Nanobody designs against a DUF2018 family protein from Campylobacterales

Target, the DUF2018 family protein: MSELQYLPLLNVEYFKAFNNTENIEIQNAVKISLMMVKGFREILDELNFDEEKLRTLQFNLDDNYEVVEEIFKTMNESEIKKNLDDLLTQMVKLEMEIGDLILEHRHAS

Starting nanobody, numbered sequentially rather than by an antibody scheme: EVQLVESGGGVVQPGGSLRLSCVASRIIDDTFQIAWYRQTPGNQRDWLATITKSGRTLYADSVKGRFTVSRDNAKNTVYLQMNSLRPEDTALYYCRDNYAVYWGQGTLVTVSS

In silico complex, binder last:
């Protein structure tokens, strides 16, 4: 689980790779992704494990993944496309981590 | 919630191949993400591979190049093709979808001469 527990997108510096994009769709998708990362951190900081909030975040990650994937598929090869490819991978890993947290919590009960 | 059943485990020699199946109890489609894990006694489950809803495949470094995940939505099945098997691949293998709340029983793979 060490690979899944350390995710570059959990560091806000990760998103600096997108600072110079002029594409508004990419800008919006990146902002949404950053918001979801912040939401994940806030949920983890709560005193009680909140499965419902984690599941909701999971659904929102799925929705945002689809948006980013559609943008990615239309792009020519570029540095920003490579950065989006990595973002897609990181979003999958975060969604998997959320699923693992829910399973671990349910198994421990 | 979709229930998934692992099968296809068995005993194989080092260097051999085996294909595991993860069969869904309900219809699955392109939006259904499945991950494979394995576990040895006394250890946590290790993630191995994921096939995403868009068909993107991700692999742990320990199996990259040897294992391949694929899906057949017509059969409600995801496969893990395991090639060049080693004794350290001996484990109980599990699949889950991204929204799973329970682990299945798993399927046992033993790699031994």

All structures and binding outcomes here were computed, and none was checked by experiment.

The first design changed Y to S at position 99, in CDR3. The tyrosine had rested against target R55, Q58 and F59, with a side-chain hydrogen bond to D62 and a backbone one to R55. Predicted binding was weaker than for the starting nanobody, which remained the incumbent. Serine only grazed R55, probably being too small to cover the surface under the ring.

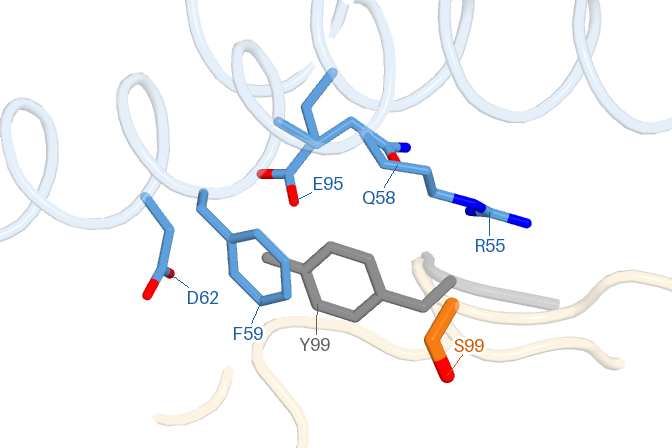
Y to S at position 99, with the old side chain in gray, the new one in orange and target R55, Q58, F59, D62 and E95 in blue. Only one of the repeated predictions is pictured each time, with dashes for its possible hydrogen bonds; only those that persist from model to model count as bonds in the text.

Next came Y to P at position 102, a CDR3 residue that only brushed target L103 and R106. Computed binding went down sharply. Proline still grazed L103, but binder Y37, K53 and R96 lost polar links to target D100, D62 and M96, respectively. Its constrained backbone may have shifted the way the nanobody sat.

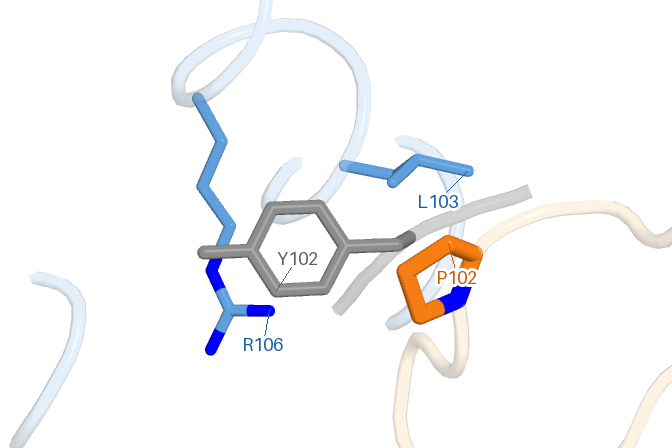
Y to P at position 102, beside target L103 and R106.

Changing Y to F at position 99 removed the hydroxyl that bonded to target D62. The change was predicted to be harmless, but brought no gain and was not kept. Phenylalanine preserved the contacts with target Q58 and F59 and the backbone bond to R55, suggesting that the ring mattered more than the hydroxyl.

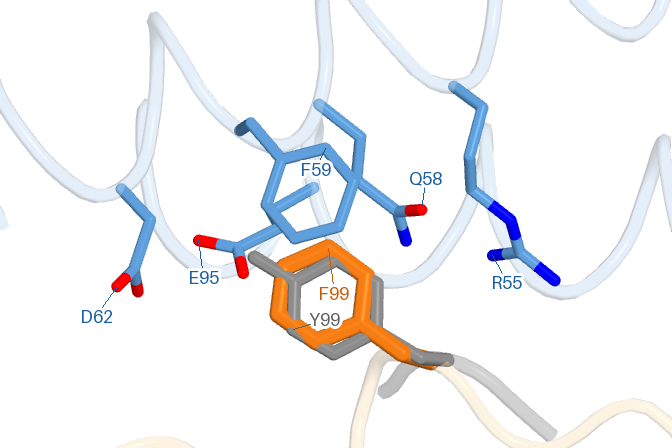
Y to F at position 99, with target R55, Q58, F59 and D62.

In CDR3, N to S at position 98 replaced a residue that lay against target E95, hydrogen-bonded to it, and bonded to Q58 through its own backbone. This design was a better predicted binder and became the incumbent. Serine kept both bonds. Binder F32 gained contacts with target D62, Y65 and V92, while binder Y99 lost its bond to D62. The loops may have settled more favorably, though no single contact clearly explained the gain.

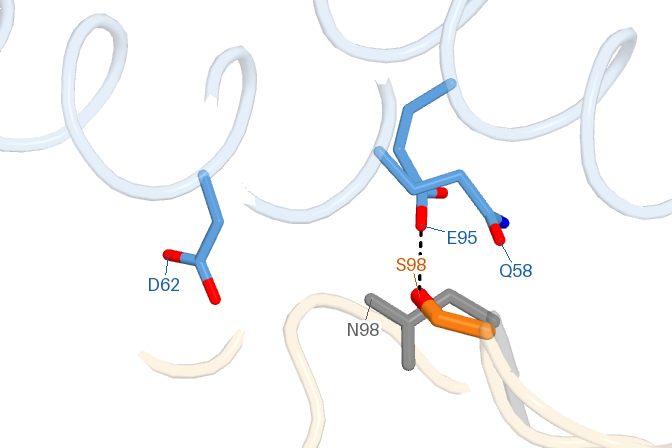
N to S at position 98, with target Q58, D62 and E95.

With S98 in place, Y to L at position 99 replaced the ring lying against target R55, Q58 and F59. Predicted binding was much weaker. Leucine touched target Q58, F59, D62 and E95, while binder F32 lost its new contacts. A branched side chain was apparently a poor substitute for a flat ring, despite being hydrophobic.

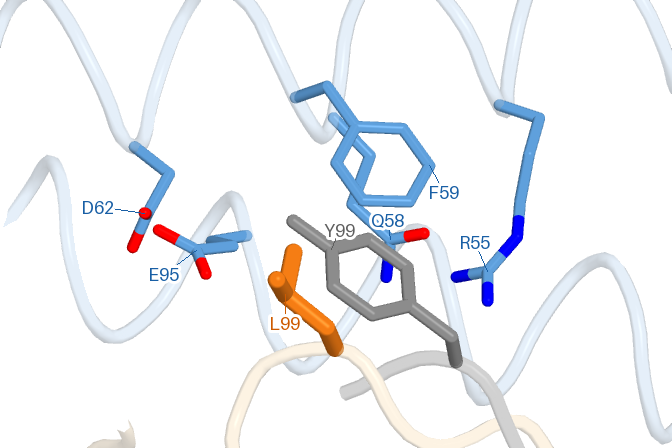
Y to L at position 99, among target Q58, F59, D62 and E95.

Another design changed S to Q at position 98, where serine bonded to target Q58 and E95. Computed binding stayed about level, and serine was retained. Glutamine made both bonds and leaned on E95, while binder F32 lost its contacts with target D62, Y65 and V92. Neither small size nor the F32 contacts alone therefore seemed to explain the advantage over asparagine.

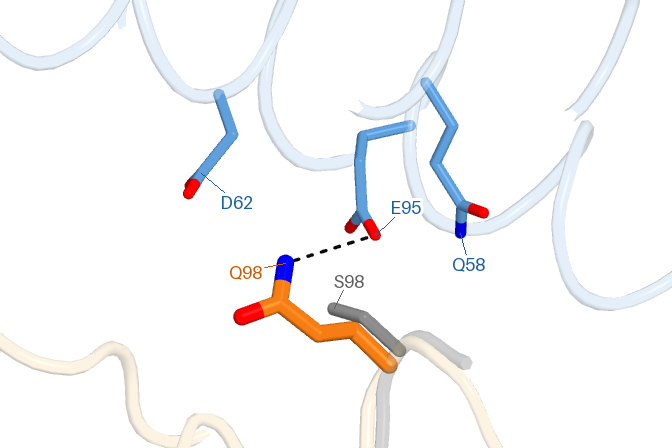
S to Q at position 98, near target Q58, D62 and E95.

In CDR1, Q to H at position 33 altered a residue that touched target M96 and hydrogen-bonded to E95 and the backbone of V92. The design was inferior by the score. Histidine bonded to target D62 and E95 and touched V92, but the bond to the V92 backbone went, as did contacts made by binder F32. The rigid ring may have been awkward to accommodate here.

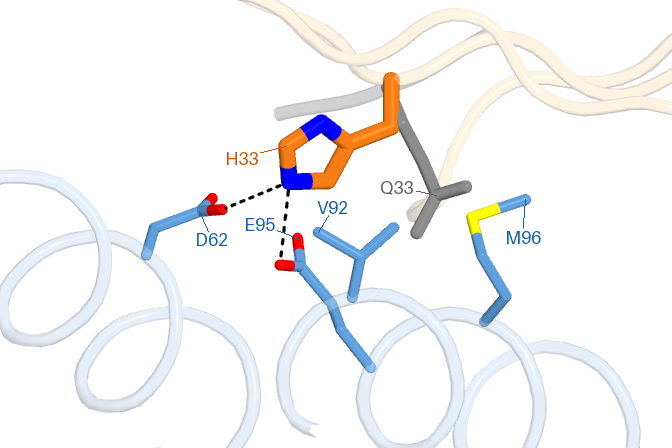
Q to H at position 33, with target D62, V92, E95 and M96.

The change of L to V at position 58 shortened a CDR2 side chain in contact with target T89, V92 and K93. Predicted binding was stronger, and V58 joined S98 in the incumbent. Valine reached the same residues. Binder Q33 gained contact with target V92 and E95, and binder A35 with M96, although some other contacts lapsed. The shorter side chain may have let the neighboring surface seat better.

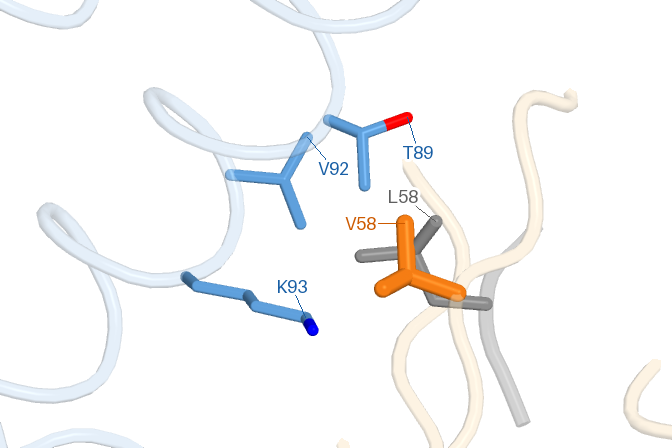
L to V at position 58, against target T89, V92 and K93.

Then came Y to F at position 102, where tyrosine made only glancing contact with target L103. Predicted binding was essentially unchanged, so tyrosine stayed. Phenylalanine touched L103 just as lightly. The hydroxyl appeared dispensable, and the result was consistent with proline having acted through the backbone.

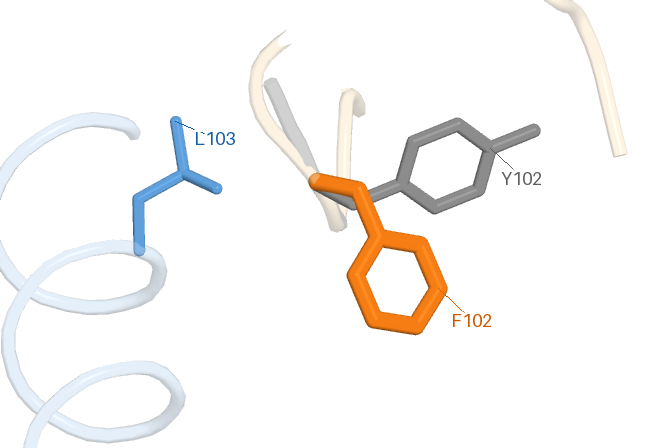
Y to F at position 102, beside target L103.

A change of Y to R at position 99 put a positive charge where the incumbent's ring met target R55, Q58 and F59 and once again bonded to D62. Computed binding went down. Arginine touched F59 and formed salt bridges with target D62 and E95, while binder Q33 lost its bond to E95. Pairing charges apparently did not make up for losing the ring.

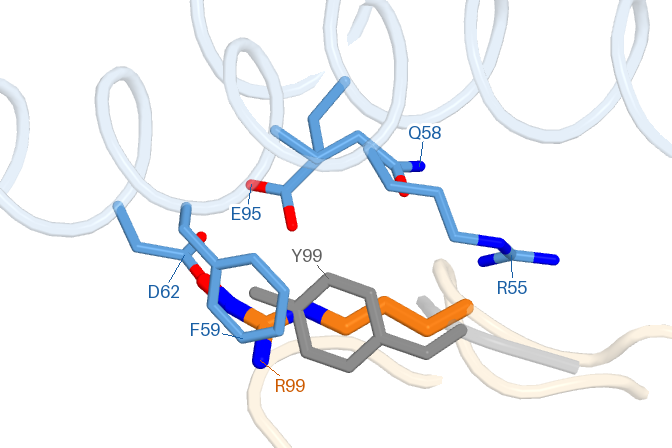
Y to R at position 99, with target R55, F59, D62 and E95.

Elsewhere in CDR3, a design changed R to W at position 96. Arginine had formed a salt bridge with target D100, bonded to the backbone of M96 and lain along G99 and L103. The result was a far poorer predicted binder. Tryptophan contacted G99, D100 and L103 but made neither polar link, which probably accounted for much of the loss.

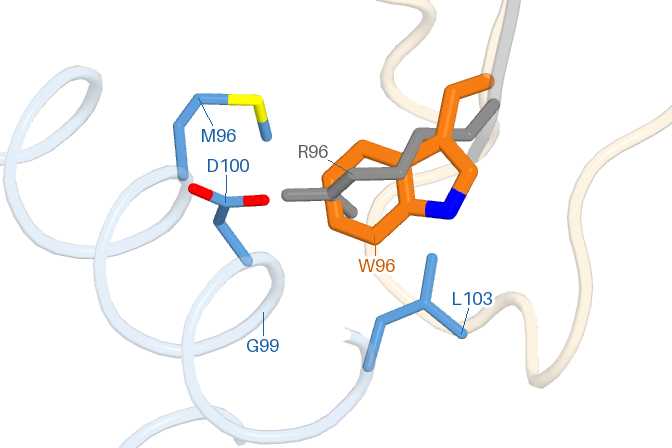
R to W at position 96, with target M96, G99, D100 and L103.

With R to Y at position 96, a smaller aromatic residue replaced the same partner of target D100 and M96. This change was predicted to be very harmful. Tyrosine touched M96 and L103 without the salt bridge or the hydrogen bond. Together, the two replacements suggested that the site needed arginine's charge and hydrogen-bonding reach.

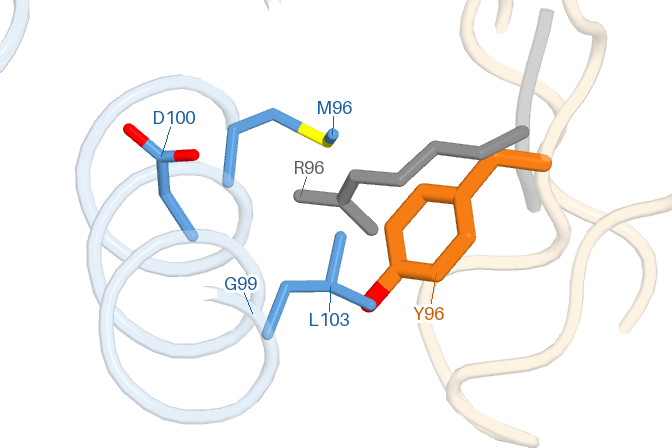
R to Y at position 96, near target M96, G99, D100 and L103.

In CDR2, T to R at position 50 lengthened a residue that sat against target V92 and M96. Predicted binding was weaker. Arginine kept those contacts and reached target K93, but binder W47 lost contact with K93, and binder Q33 no longer rested on V92 and E95. Crowding was a plausible cause, perhaps compounded by a positive charge beside a lysine.

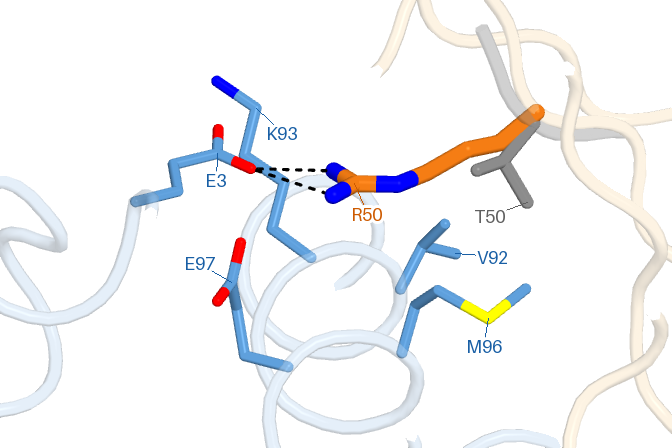
T to R at position 50, with target V92, K93 and M96.

The change of Y to S at position 99 was repeated with S98 and V58 present, removing the ring beside target R55, Q58 and F59 and its bond to D62. The design was inferior to the incumbent by the score. Serine made only a backbone bond to R55. New backbone bonds from binder S98 and A100 to that residue apparently could not compensate.

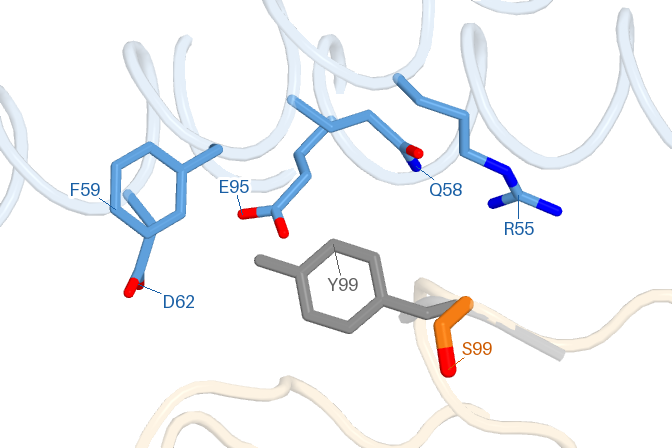
Y to S at position 99, beside target R55, Q58, F59 and D62.

Changing Y to N at position 99 offered a short amide to the same target patch of R55, Q58, F59 and D62. Computed binding fell. Asparagine scarcely reached R55 and, like serine, probably left too much of the patch uncovered.

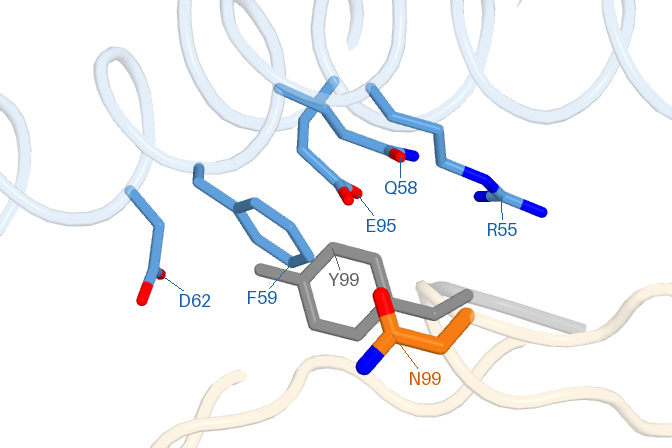
Y to N at position 99, with target R55, Q58, F59 and D62.

A design with T to I at position 50 placed a more hydrophobic residue where threonine met target V92 and M96. It was a poorer predicted binder. Isoleucine touched the same pair, and binder T52 gained contact with V92, so the contacts did not explain the loss. Both replacements at this position were larger than threonine, hinting at limited room.

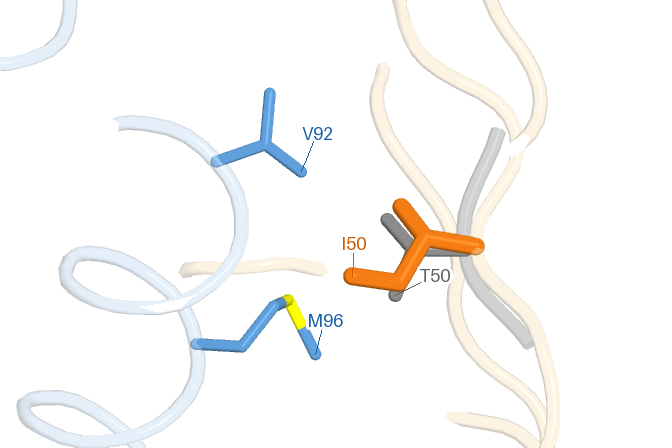
T to I at position 50, against target V92 and M96.

The change of Y to L at position 99 was also repeated on this incumbent, whose tyrosine contacted target R55, Q58, F59 and D62. Computed binding dropped steeply. Leucine met Q58, F59 and E95 and made a backbone bond to R55, while binder R96 lost contact with target G99. This again pointed to a preference for a ring, though the contacts did not show why leucine fared worse than serine or asparagine.

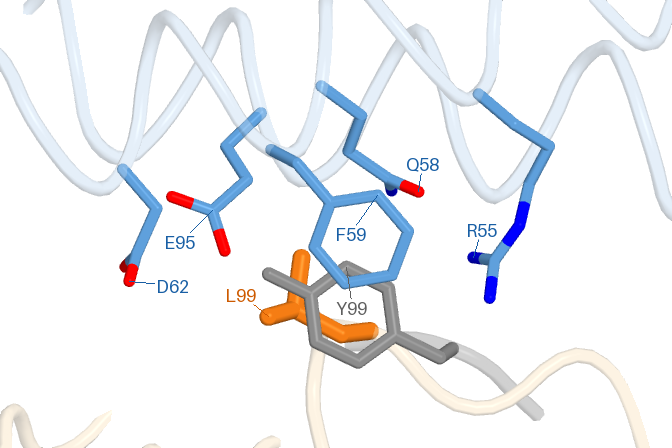
Y to L at position 99, with target R55, Q58, F59 and E95.

Changing Q to A at position 33 trimmed a side chain that lay against target V92 and E95 and hydrogen-bonded to both. Computed binding went up, and the change was kept. Alanine only skimmed target M96, and binder A35 lost its contact there. Binder T52 regained contact with target V92, and binder Y99 recovered its backbone bond to R55. Given the histidine result, freeing space may have been worth more than polar bonds at this position.

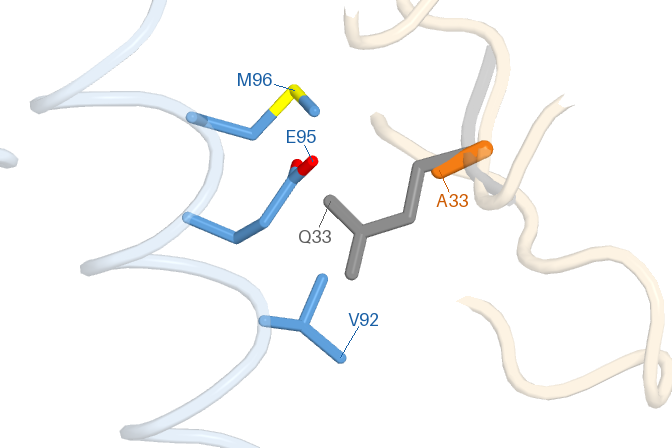
Q to A at position 33, with target V92, E95 and M96.

The best design overall combined Q to A at position 33, L to V at position 58 and N to S at position 98. Its predicted binding was far stronger than that of the starting nanobody, and its interface was modelled with confidence.

Final nanobody: EVQLVESGGGVVQPGGSLRLSCVASRIIDDTFAIAWYRQTPGNQRDWLATITKSGRTVYADSVKGRFTVSRDNAKNTVYLQMNSLRPEDTALYYCRDSYAVYWGQGTLVTVSS

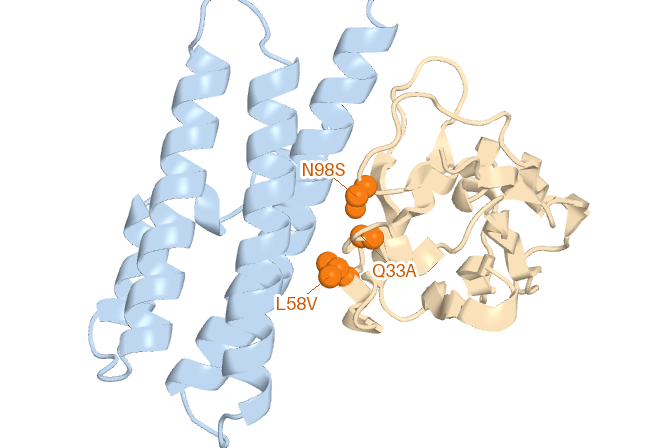
The whole final complex, with the target in pale blue, the binder in pale orange and the side chains that differ from the start as orange spheres.

For this helical target surface, the predictions favored two anchors in CDR3. One was arginine at position 96, paired with target D100 and the backbone of M96. The other was tyrosine or phenylalanine at position 99, against target Q58 and F59. In the model, binder F32 also met target D62, Y65 and E95, binder Y37 bonded to D100, and binder W103 lay against L103. Binder K53 and R56 formed salt bridges with target E66 and D85, respectively. None of these supporting positions was varied.

Around the anchors, the predictions favored compact binder residues facing the target stretch from T89 to M96: alanine at 33, threonine at 50 and valine at 58. Serine or glutamine at 98 suited target E95, and either tyrosine or phenylalanine served at 102. They argued against aromatic replacements at 96, proline at 102, histidine at 33, larger residues at 50, and giving up the ring at 99, especially for leucine.